# Mutations in an antibody Fv against the copper chaperone CopZ

The target was the bacterial copper chaperone CopZ: MNQEPRKQAFQITGMTCGHCKSAVESAIRATDGVTAAQVDLKAGKAVVEGQFVDKSIMASVEEAGYEAVASN

The starting Fv, numbered sequentially along each chain, was: VH: EVQLVQSGGGLVKPGGSLRLSCAASGITDDMRIMSWVRQAPGKGLEWVSVIYSGDITFYADSVKGRFTISRDNSKNTLYLQMNSLRAEDTAVYYCARRSREGLVSGALDYWGQGTLVTVSS VL: DIQMTQSPSSLSASVGDRVTITCRASQSVGTRLNWYQQKPGKAPKLLIYAASNLASGVPSRFSGSGSETEFTLTISSLHPDDFATYYCQQKNKGHPLTFGQGTKVEIK

The two are predicted to dock like this:
């Protein structure tokens, strides 16, 4: 029996290096309800899985020093 | 070099409304994350609300549904709209900026002077 | 919610004394803990951010230490200007900011 976790992509601005990727992934993974996060540095994109509120992800990314908006 | 100048407090009856203002002078791009913190007479500090870039907002449970944080970036001004005021909302209200260096830790490095709100019959 | 409990609630000390204030969190906050000083009628002033980093313009007699659930603010040699109430404040992931109840430092 599959339960489908919520999956949401975010466009992240300001990432330019591996340290940026790690910081953003750590902030997102630490957000309530997140079970997985994958950041594609080249695309400037994060895909987040779990039971979370989008605004909490965007706030967490801003606290890491970057900006995020939900994307398709 | 940021100064936060507050206005809009006063005496109001229960159920009433007030809007607090917090105008920034000498502002830089570092004003992206702004908070309201209150202090009841003789009591400690209580976080009220925060606004992030893109008007992403969070509220303490005690004010959720009654208070609205907002801002006008063209005026470098932060607002707190307070509706359905109760006696327990009586406090000095401070606006504060999230520190650049203490961004991750949630540190607040510049504070307004405080505005008294008194909710009394 | 994370509860922040400060010890002691108040203390009296003489100029020159070493003063230690403790802040305990009900859950781990990593190093996401800040300390503030507040004098009567004034807004709080940031002293220490992220557990141990001295804020700009704060005298070096102030220091912070600790992590996870237990944190300490130390004034190495108390000055008359240090009469104030001190607050710790945490930020947890996705939770509201929470302040300790305060510690009033009185100068003998």
């Amino acid at each position: 029996m599959n339960q489908e976790p919520r999956k949401q992509a975010f466009q992240i601005t300001g990432m330019t290096c591996g340290h940026c990727k790690s910081a953003v992934e750590s902030a997102i993974r630490a957000t309530d309800g997140v079970t997985a996060a994958q950041v594609d540095l080249k695309a400037g994109k994060a895909v987040v899985e779990g039971q979370f509120v989008d605004k909490s992800i965007m706030a967490s990314v801003e606290e890491a020093g970057y900006e995020a908006v939900a994307s398709n | 070099e940021v100064q936060l100048v507050q206005s809009g407090g006063g005496l109001v009856k229960p159920g009433g409304s007030l809007r607090l203002s917090c105008a920034a002078s000498g502002i830089t791009d570092d004003m992206r994350i702004m908070s309201w913190v209150r202090q009841a007479p003789g009591k400690g500090l209580e976080w009220v609300s925060v606004i992030y870039s893109g008007d992403i907002t969070f509220y303490a449970d005690s004010v959720k549904g009654r208070f609205t944080i907002s801002r006008d970036n063209s005026k470098n001004t932060l607002y707190l709209q307070m509706n359905s005021l109760r006696a327990e909302d009586t406090a000095v209200y401070y606006c504060a900026r999230r520190s650049r260096e203490g961004l991750v830790s949630g540190a607040l490095d510049y504070w307004g002077q405080g505005t008294l709100v008194t909710v009394s019959s | 919610d994370i509860q922040m409990t400060q010890s002691p609630s108040s203390l009296s000390a003489s100029v020159g004394d070493r003063v230690t204030i403790t802040c305990r969190a009900s859950q781990s906050v990593g190093t996401r803990l800040n300390w503030y000083q507040q004098k009567p009628g004034k807004a709080p002033k940031l002293l220490i951010y992220a557990a141990s980093n001295l804020a700009s313009g704060v005298p070096s007699r102030f220091s912070g230490s600790g992590s996870e659930t237990e944190f300490t603010l130390t004034i190495s040699s108390l000055h008359p200007d240090d009469f104030a109430t001190y607050y710790c404040q945490q930020k947890n992931k996705g939770h509201p900011l929470t302040f300790g109840q305060g510690t009033k430092v009185e100068i003998k």

All structures and effects on binding described here were computational predictions, and none was measured.

## Heavy Ser53 to Lys

Heavy Ser53, in CDR-H2, hydrogen-bonded to target Glu62 through both backbone and side chain. The mutant was predicted to be a tighter binder than the starting design and became the reference, the best design so far. Lysine kept the backbone bond and reached target Glu67, forming a salt bridge that probably accounted for the gain.

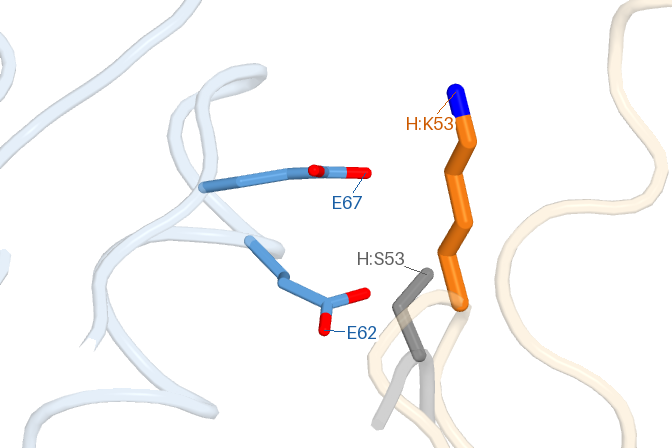
Heavy Ser53 to Lys beside target Glu62 and Glu67, with the old side chain gray, the new one orange and the target's residues blue. These views use one predicted model apiece and draw its polar contacts as dashes; the text counts only contacts that most of the models share.

## Heavy Phe58 to Asn

Heavy Phe58, in CDR-H2, lay against target Lys55 and Ala59. Relative to the reference, the mutation was predicted to strongly disfavor complex formation. No reliable binding geometry emerged, suggesting that a small amide could not replace the ring's nonpolar cover of this helix.

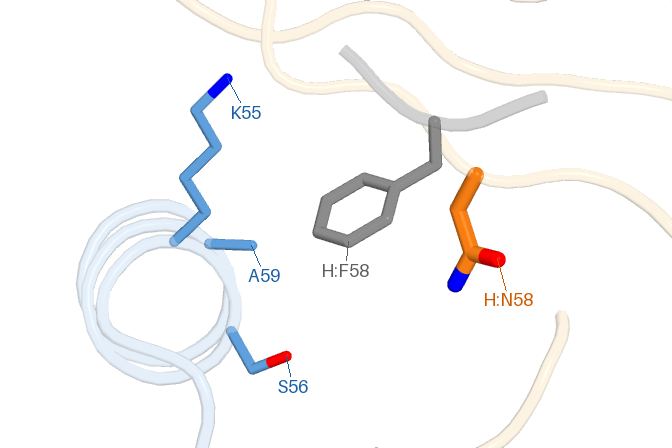
Heavy Phe58 to Asn, with target Lys55, Ser56 and Ala59.

## Heavy Leu103 to Phe

Heavy Leu103, in CDR-H3, rested on target Glu63. Judged against the reference, the mutant's predicted hold was far looser. It could not be placed with confidence, perhaps because a rigid, nonpolar ring fitted poorly beside the carboxylate.

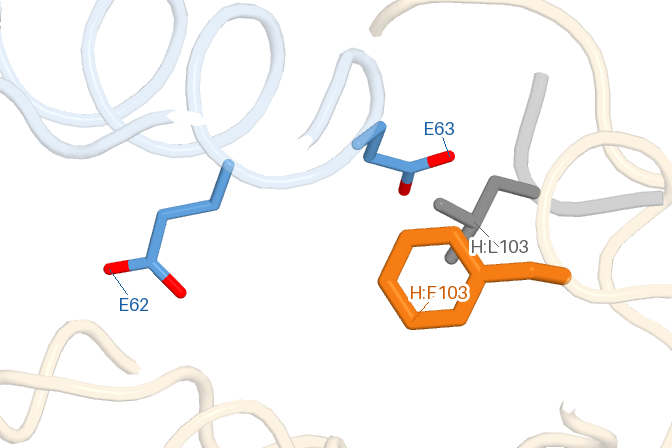
Heavy Leu103 to Phe, with target Glu62 and Glu63.

## Heavy Phe58 to Tyr, light Thr31 to Asn and light Gly94 to Ser

Heavy Phe58 covered target Lys55 and Ala59, light Gly94 (CDR-L3) grazed target Asp32, and light Thr31 (CDR-L1) had no stable contact. This design was expected to bind worse than the reference. The tyrosine traded packing for hydrogen bonds to the backbone of target Lys55 and Ser56, the serine bonded to target Asp32, and the asparagine stayed free. Lost packing may have outweighed the new bonds, although no mutation was isolated.

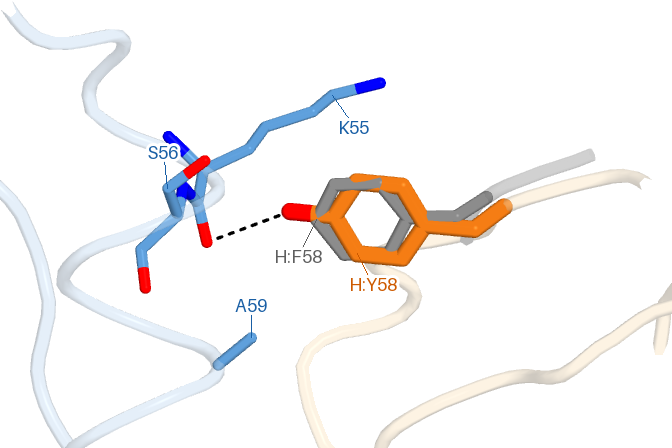
Heavy Phe58 to Tyr, with target Lys55, Ser56 and Ala59.

## Heavy Tyr52 to Asn

Heavy Tyr52, in CDR-H2, spanned target Ala59, Glu62 and Glu63 and hydrogen-bonded to the last. The mutation yielded a binder predicted to grip far less firmly than the reference. Its placement was uncertain; asparagine presumably lacked both the ring's breadth and the hydroxyl's reach.

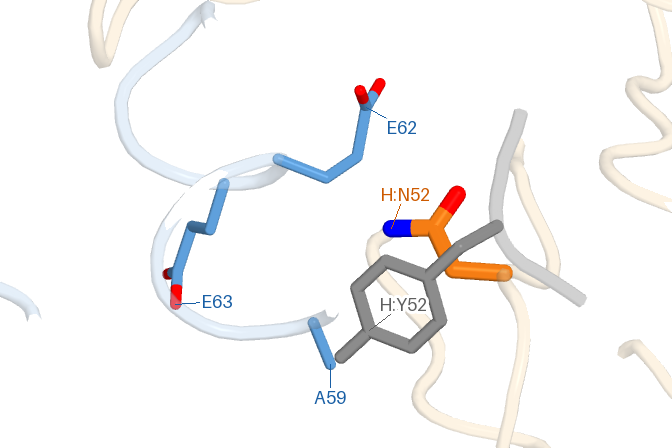
Heavy Tyr52 to Asn, with target Ala59, Glu62 and Glu63.

## Heavy Gly102 to Pro, Val104 to Phe and Gly106 to Ala

Of these CDR-H3 residues, only Val104 touched the target, brushing Glu63. The resulting design was modelled as a looser binder than the reference. The new side chains added no contacts, while light Lys91 and Lys93 lost their packing on target Glu63 and Asp32, respectively. Replacing the flexible glycines may have strained the loop.

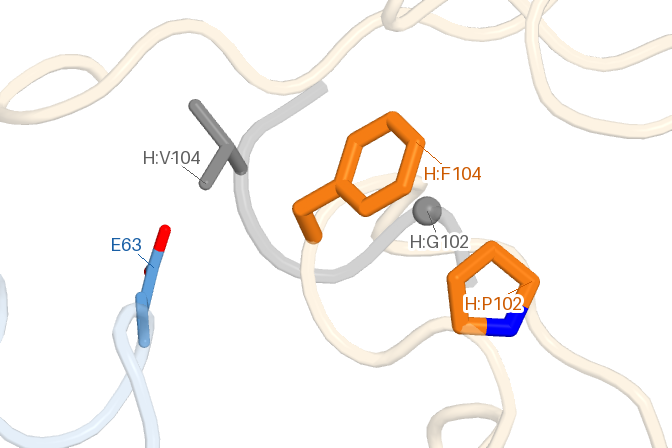
Heavy Val104 to Phe and Gly102 to Pro, with target Glu63.

## Heavy Leu103 to Tyr

Heavy Leu103 lay against target Glu63. Relative to the reference, tyrosine seemed in the prediction to disfavor complex formation. It kept that contact, but heavy Lys53 lost its salt bridge to target Glu67. An aromatic ring again appeared awkward here, though the hydroxyl may have made it more tolerable than phenylalanine.

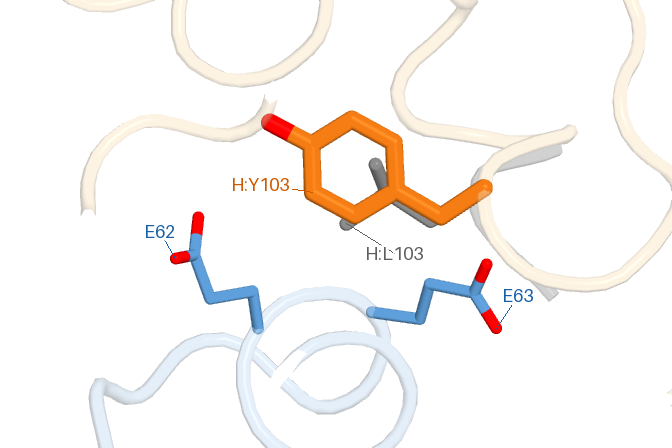
Heavy Leu103 to Tyr, with target Glu62 and Glu63.

## Heavy Tyr52 to Arg

Heavy Tyr52 covered target Ala59, Glu62 and Glu63. Judged against the reference, the mutant's computed hold was much looser. No dependable complex was obtained, implying that positive charge, even beside glutamates, could not replace the ring's fit.

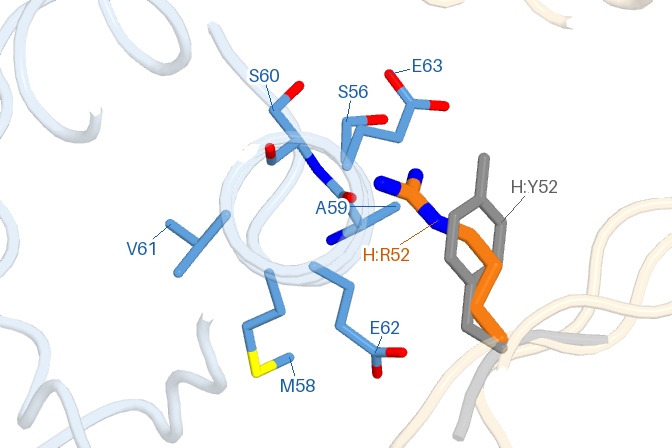
Heavy Tyr52 to Arg, laid onto the earlier design's pose, with target Ser56 and Met58 through Glu63.

## Heavy Glu101 to Gly, heavy Leu103 to Gln and light Ala55 to Gln

Heavy Leu103 contacted target Glu63, whereas heavy Glu101 (CDR-H3) and light Ala55 (CDR-L2) had no lasting contact. This design was predicted to bind better than the reference and replaced it. Heavy Gln103 kept the packing and added a hydrogen bond to the backbone of target Glu63, while the other new residues stayed free. A flexible amide and one less negative charge near an acidic surface could both have helped, but their contributions were not separated.

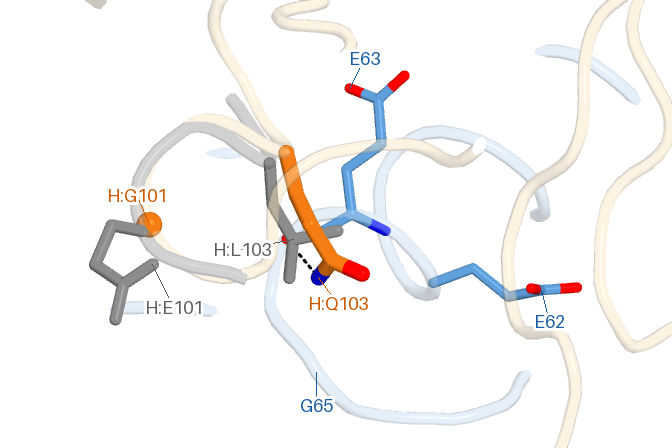
Heavy Leu103 to Gln and Glu101 to Gly, with target Glu62, Glu63 and Gly65.

## Heavy Asp29 to Ser, Gly102 to Pro and Gly106 to Ala

Neither heavy Asp29, in CDR-H1, nor the glycines contacted the target consistently. The mutations yielded a binder expected to grip much less firmly than the reference. The Fv shifted, with the proline grazing target Ala23 and Ala64. Heavy Arg32 gained a salt bridge to target Glu67, but heavy Gly54 and Gln103 lost their hydrogen bonds to target Glu62 and Glu63, respectively, possibly through a change in loop shape.

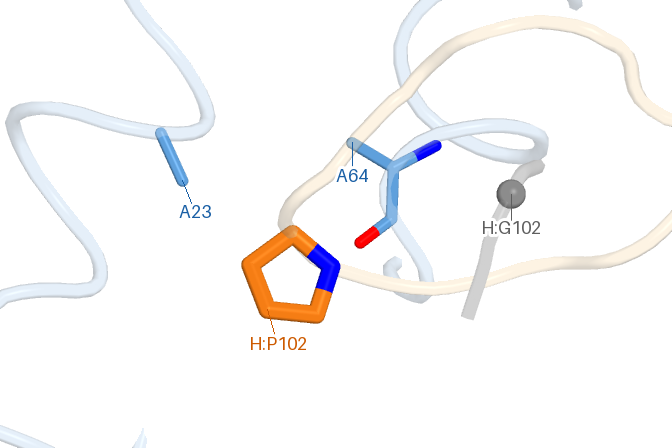
Heavy Gly102 to Pro, with target Ala23 and Ala64 and the old binder laid onto the new pose.

## Heavy Gly102 to Pro

Heavy Gly102, which had no persistent target contact, was next mutated alone. The result was predicted to be a far looser binder than the reference. The Fv again shifted, brushed target Ala23 and Ala64, and lost the same hydrogen bonds while forming others. Proline was therefore sufficient for the penalty, probably because it restricted the CDR-H3 backbone.

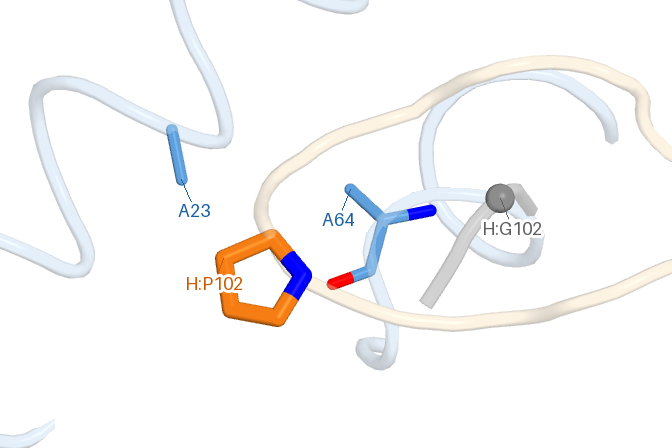
Heavy Gly102 to Pro alone, with target Ala23 and Ala64 and the old binder laid onto the new pose.

## Heavy Ile56 to Val, heavy Arg98 to Lys and light Lys91 to Arg

Heavy Ile56 (CDR-H2) covered target Lys55, Met58 and Ala59, while heavy Arg98 (CDR-H3) and light Lys91 (CDR-L3) formed salt bridges with target Glu63. Relative to the reference, these conservative mutations were computed to strongly disfavor complex formation. The salt bridges survived, but valine reached only target Lys55 and the Fv moved. Preserving charge was apparently not enough when side-chain shapes changed.

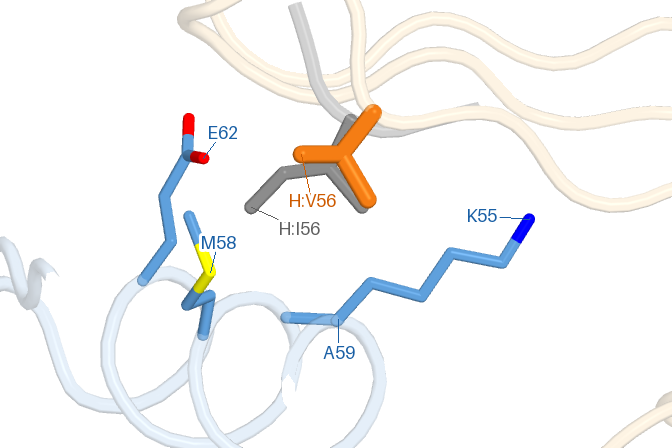
Heavy Ile56 to Val, with target Lys55, Met58, Ala59 and Glu62.

## Heavy Lys53 to Ser, light Gly94 to Ser and light Pro96 to Ile

Heavy Lys53 engaged target Glu62 and Glu67, light Gly94 skimmed target Asp32 and Ser56, and light Pro96 (CDR-L3) had no regular contact. Judged against the reference, the predicted hold was firmer, and this design became the new reference. The restored heavy Ser53 gave up the salt bridge and regained its side-chain bond to target Glu62. Light Ser94 bonded to target Asp32, and light Lys93 gained packing on target Ala30 and Thr31, although light Ile96 stayed free and heavy Gln103 lost its hydrogen bond. A better-seated CDR-L3 plausibly outweighed the losses, but no single mutation could be credited.

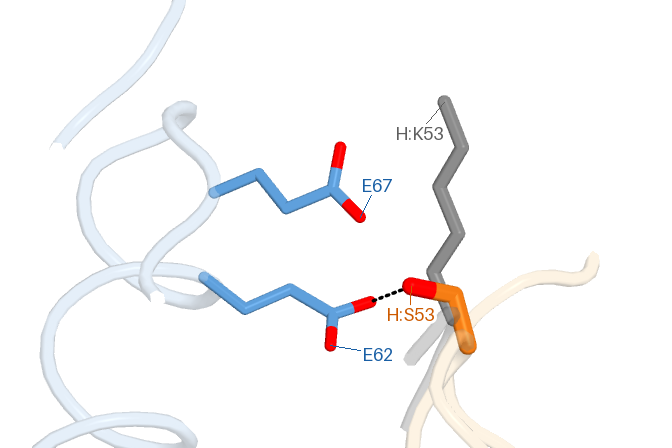
Heavy Lys53 to Ser, with target Glu62 and Glu67.

## Heavy Phe58 to Gln, light Lys93 to His and light His95 to Leu

Heavy Phe58 covered target Lys55 and Ala59, and light Lys93 lay along target Ala30 to Asp32. Light His95 rested on target Ala59 and hydrogen-bonded to target Ser56, Ser60 and Glu63. This design was expected to bind far worse than the reference. The new histidine kept the packing at light position 93, but the glutamine scarcely reached target Lys55 and the leucine retained only target Ala59. Losing both the phenyl ring and the hydrogen bonds of light His95 was the likely cause.

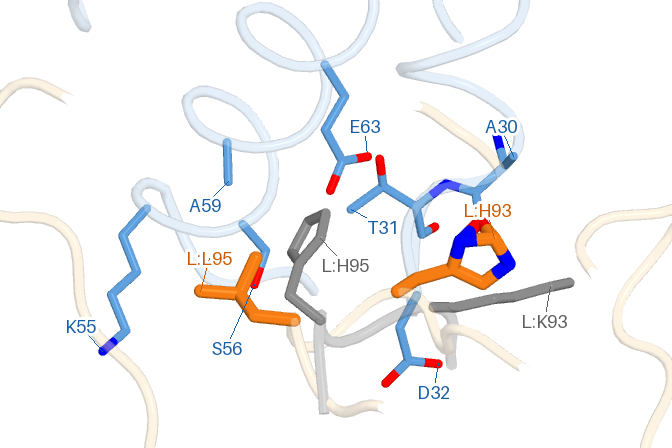
Light Lys93 to His and His95 to Leu, with target Ala30 to Asp32, Lys55, Ser56, Ala59 and Glu63.

## Heavy Tyr52 to Arg, Ser53 to Asp and Phe58 to Tyr

These CDR-H2 residues together contacted target Lys55, Ala59, Glu62 and Glu63. Mutating them yielded a binder predicted to grip far less firmly than the reference, with no trustworthy placement. The arginine had done as much alone, and the aspartate may have added repulsion from target Glu62.

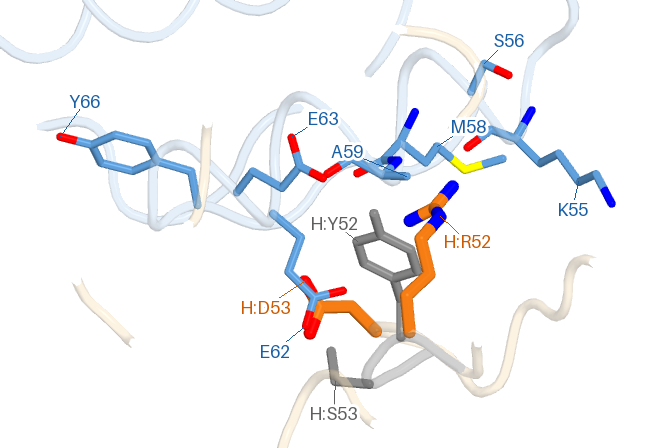
Heavy Tyr52 to Arg and Ser53 to Asp, laid onto the earlier design's pose, with target residues including Ala59, Glu62 and Glu63.

## Heavy Ser99 to Pro

Heavy Ser99, in CDR-H3, had no sustained target contact. The mutant was modelled as about as tight a binder as the reference, which was retained. The proline stayed off the target, and a new salt bridge from heavy Arg32 to target Glu67 brought no clear benefit. The loop apparently tolerated rigidity better here than at heavy position 102.

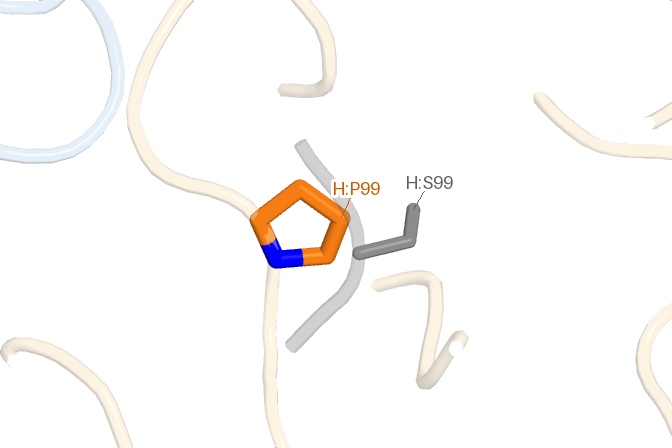
Heavy Ser99 to Pro, with no target residue close enough to be drawn.

## Heavy Arg32 to Lys, heavy Tyr52 to Lys and light Lys91 to Arg

Heavy Arg32 (CDR-H1) grazed target Glu62, heavy Tyr52 spanned target Ala59, Glu62 and Glu63, and light Lys91 paired with target Glu63. Relative to the reference, the mutations were predicted to strongly disfavor complex formation. The binding geometry was unresolved, as after every replacement of heavy Tyr52, making that loss the likeliest cause.

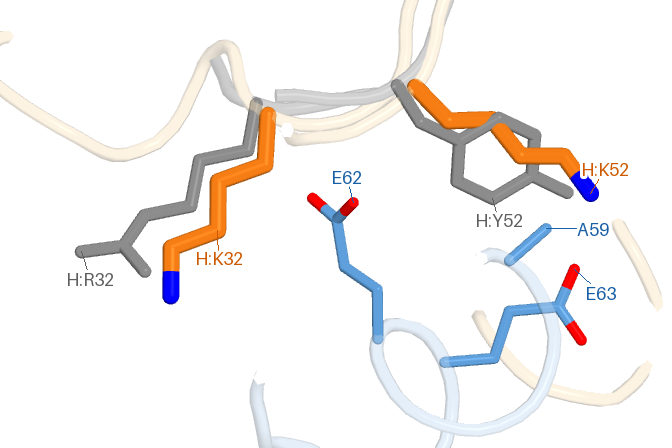
Heavy Tyr52 to Lys and Arg32 to Lys, laid onto the earlier design's pose, with target Ala59, Glu62 and Glu63.

## The final design and what the predictions favored

The best design carried heavy Glu101 to Gly and Leu103 to Gln, with light Ala55 to Gln, Gly94 to Ser and Pro96 to Ile. Its interface was confidently modelled, and it was predicted to bind far better than the starting Fv.

Its sequence was: VH: EVQLVQSGGGLVKPGGSLRLSCAASGITDDMRIMSWVRQAPGKGLEWVSVIYSGDITFYADSVKGRFTISRDNSKNTLYLQMNSLRAEDTAVYYCARRSRGGQVSGALDYWGQGTLVTVSS VL: DIQMTQSPSSLSASVGDRVTITCRASQSVGTRLNWYQQKPGKAPKLLIYAASNLQSGVPSRFSGSGSETEFTLTISSLHPDDFATYYCQQKNKSHILTFGQGTKVEIK

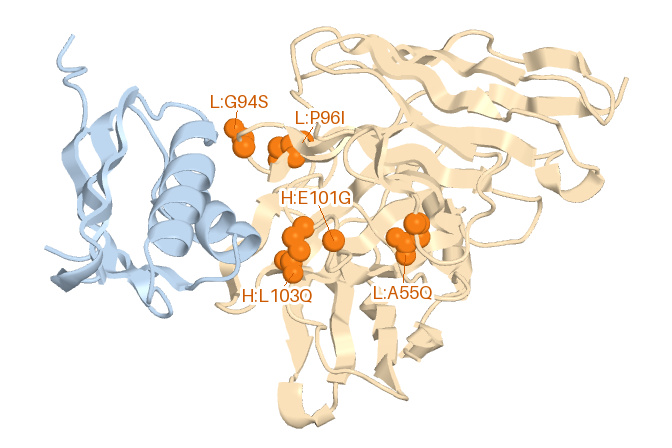
The final complex, with the target pale blue, the binder pale orange and side chains that differ from the start as orange spheres.

The predictions favored a binder that covered the target helix from Lys55 to Glu63 with the rings of heavy Tyr52 and Phe58 and the nonpolar side chain of heavy Ile56. Target Glu63 called for positive charges from heavy Arg98 and light Lys91, hydrogen bonds from heavy Tyr52 and light His95, and a flexible, nonaromatic neighbor such as heavy Gln103. Heavy position 53 accommodated serine, bonded to target Glu62, or lysine, reaching target Glu67. Light Lys93 and the small hydroxyl side chain of light Ser94 extended the interface over target Ala30 to Asp32.

The predictions argued against replacing heavy Tyr52 or Phe58, placing an aromatic ring at heavy position 103, or introducing proline at heavy position 102. With less certainty, because these mutations came only in combination, they also disfavored shortening heavy Ile56, removing light His95, or swapping lysine and arginine around target Glu63.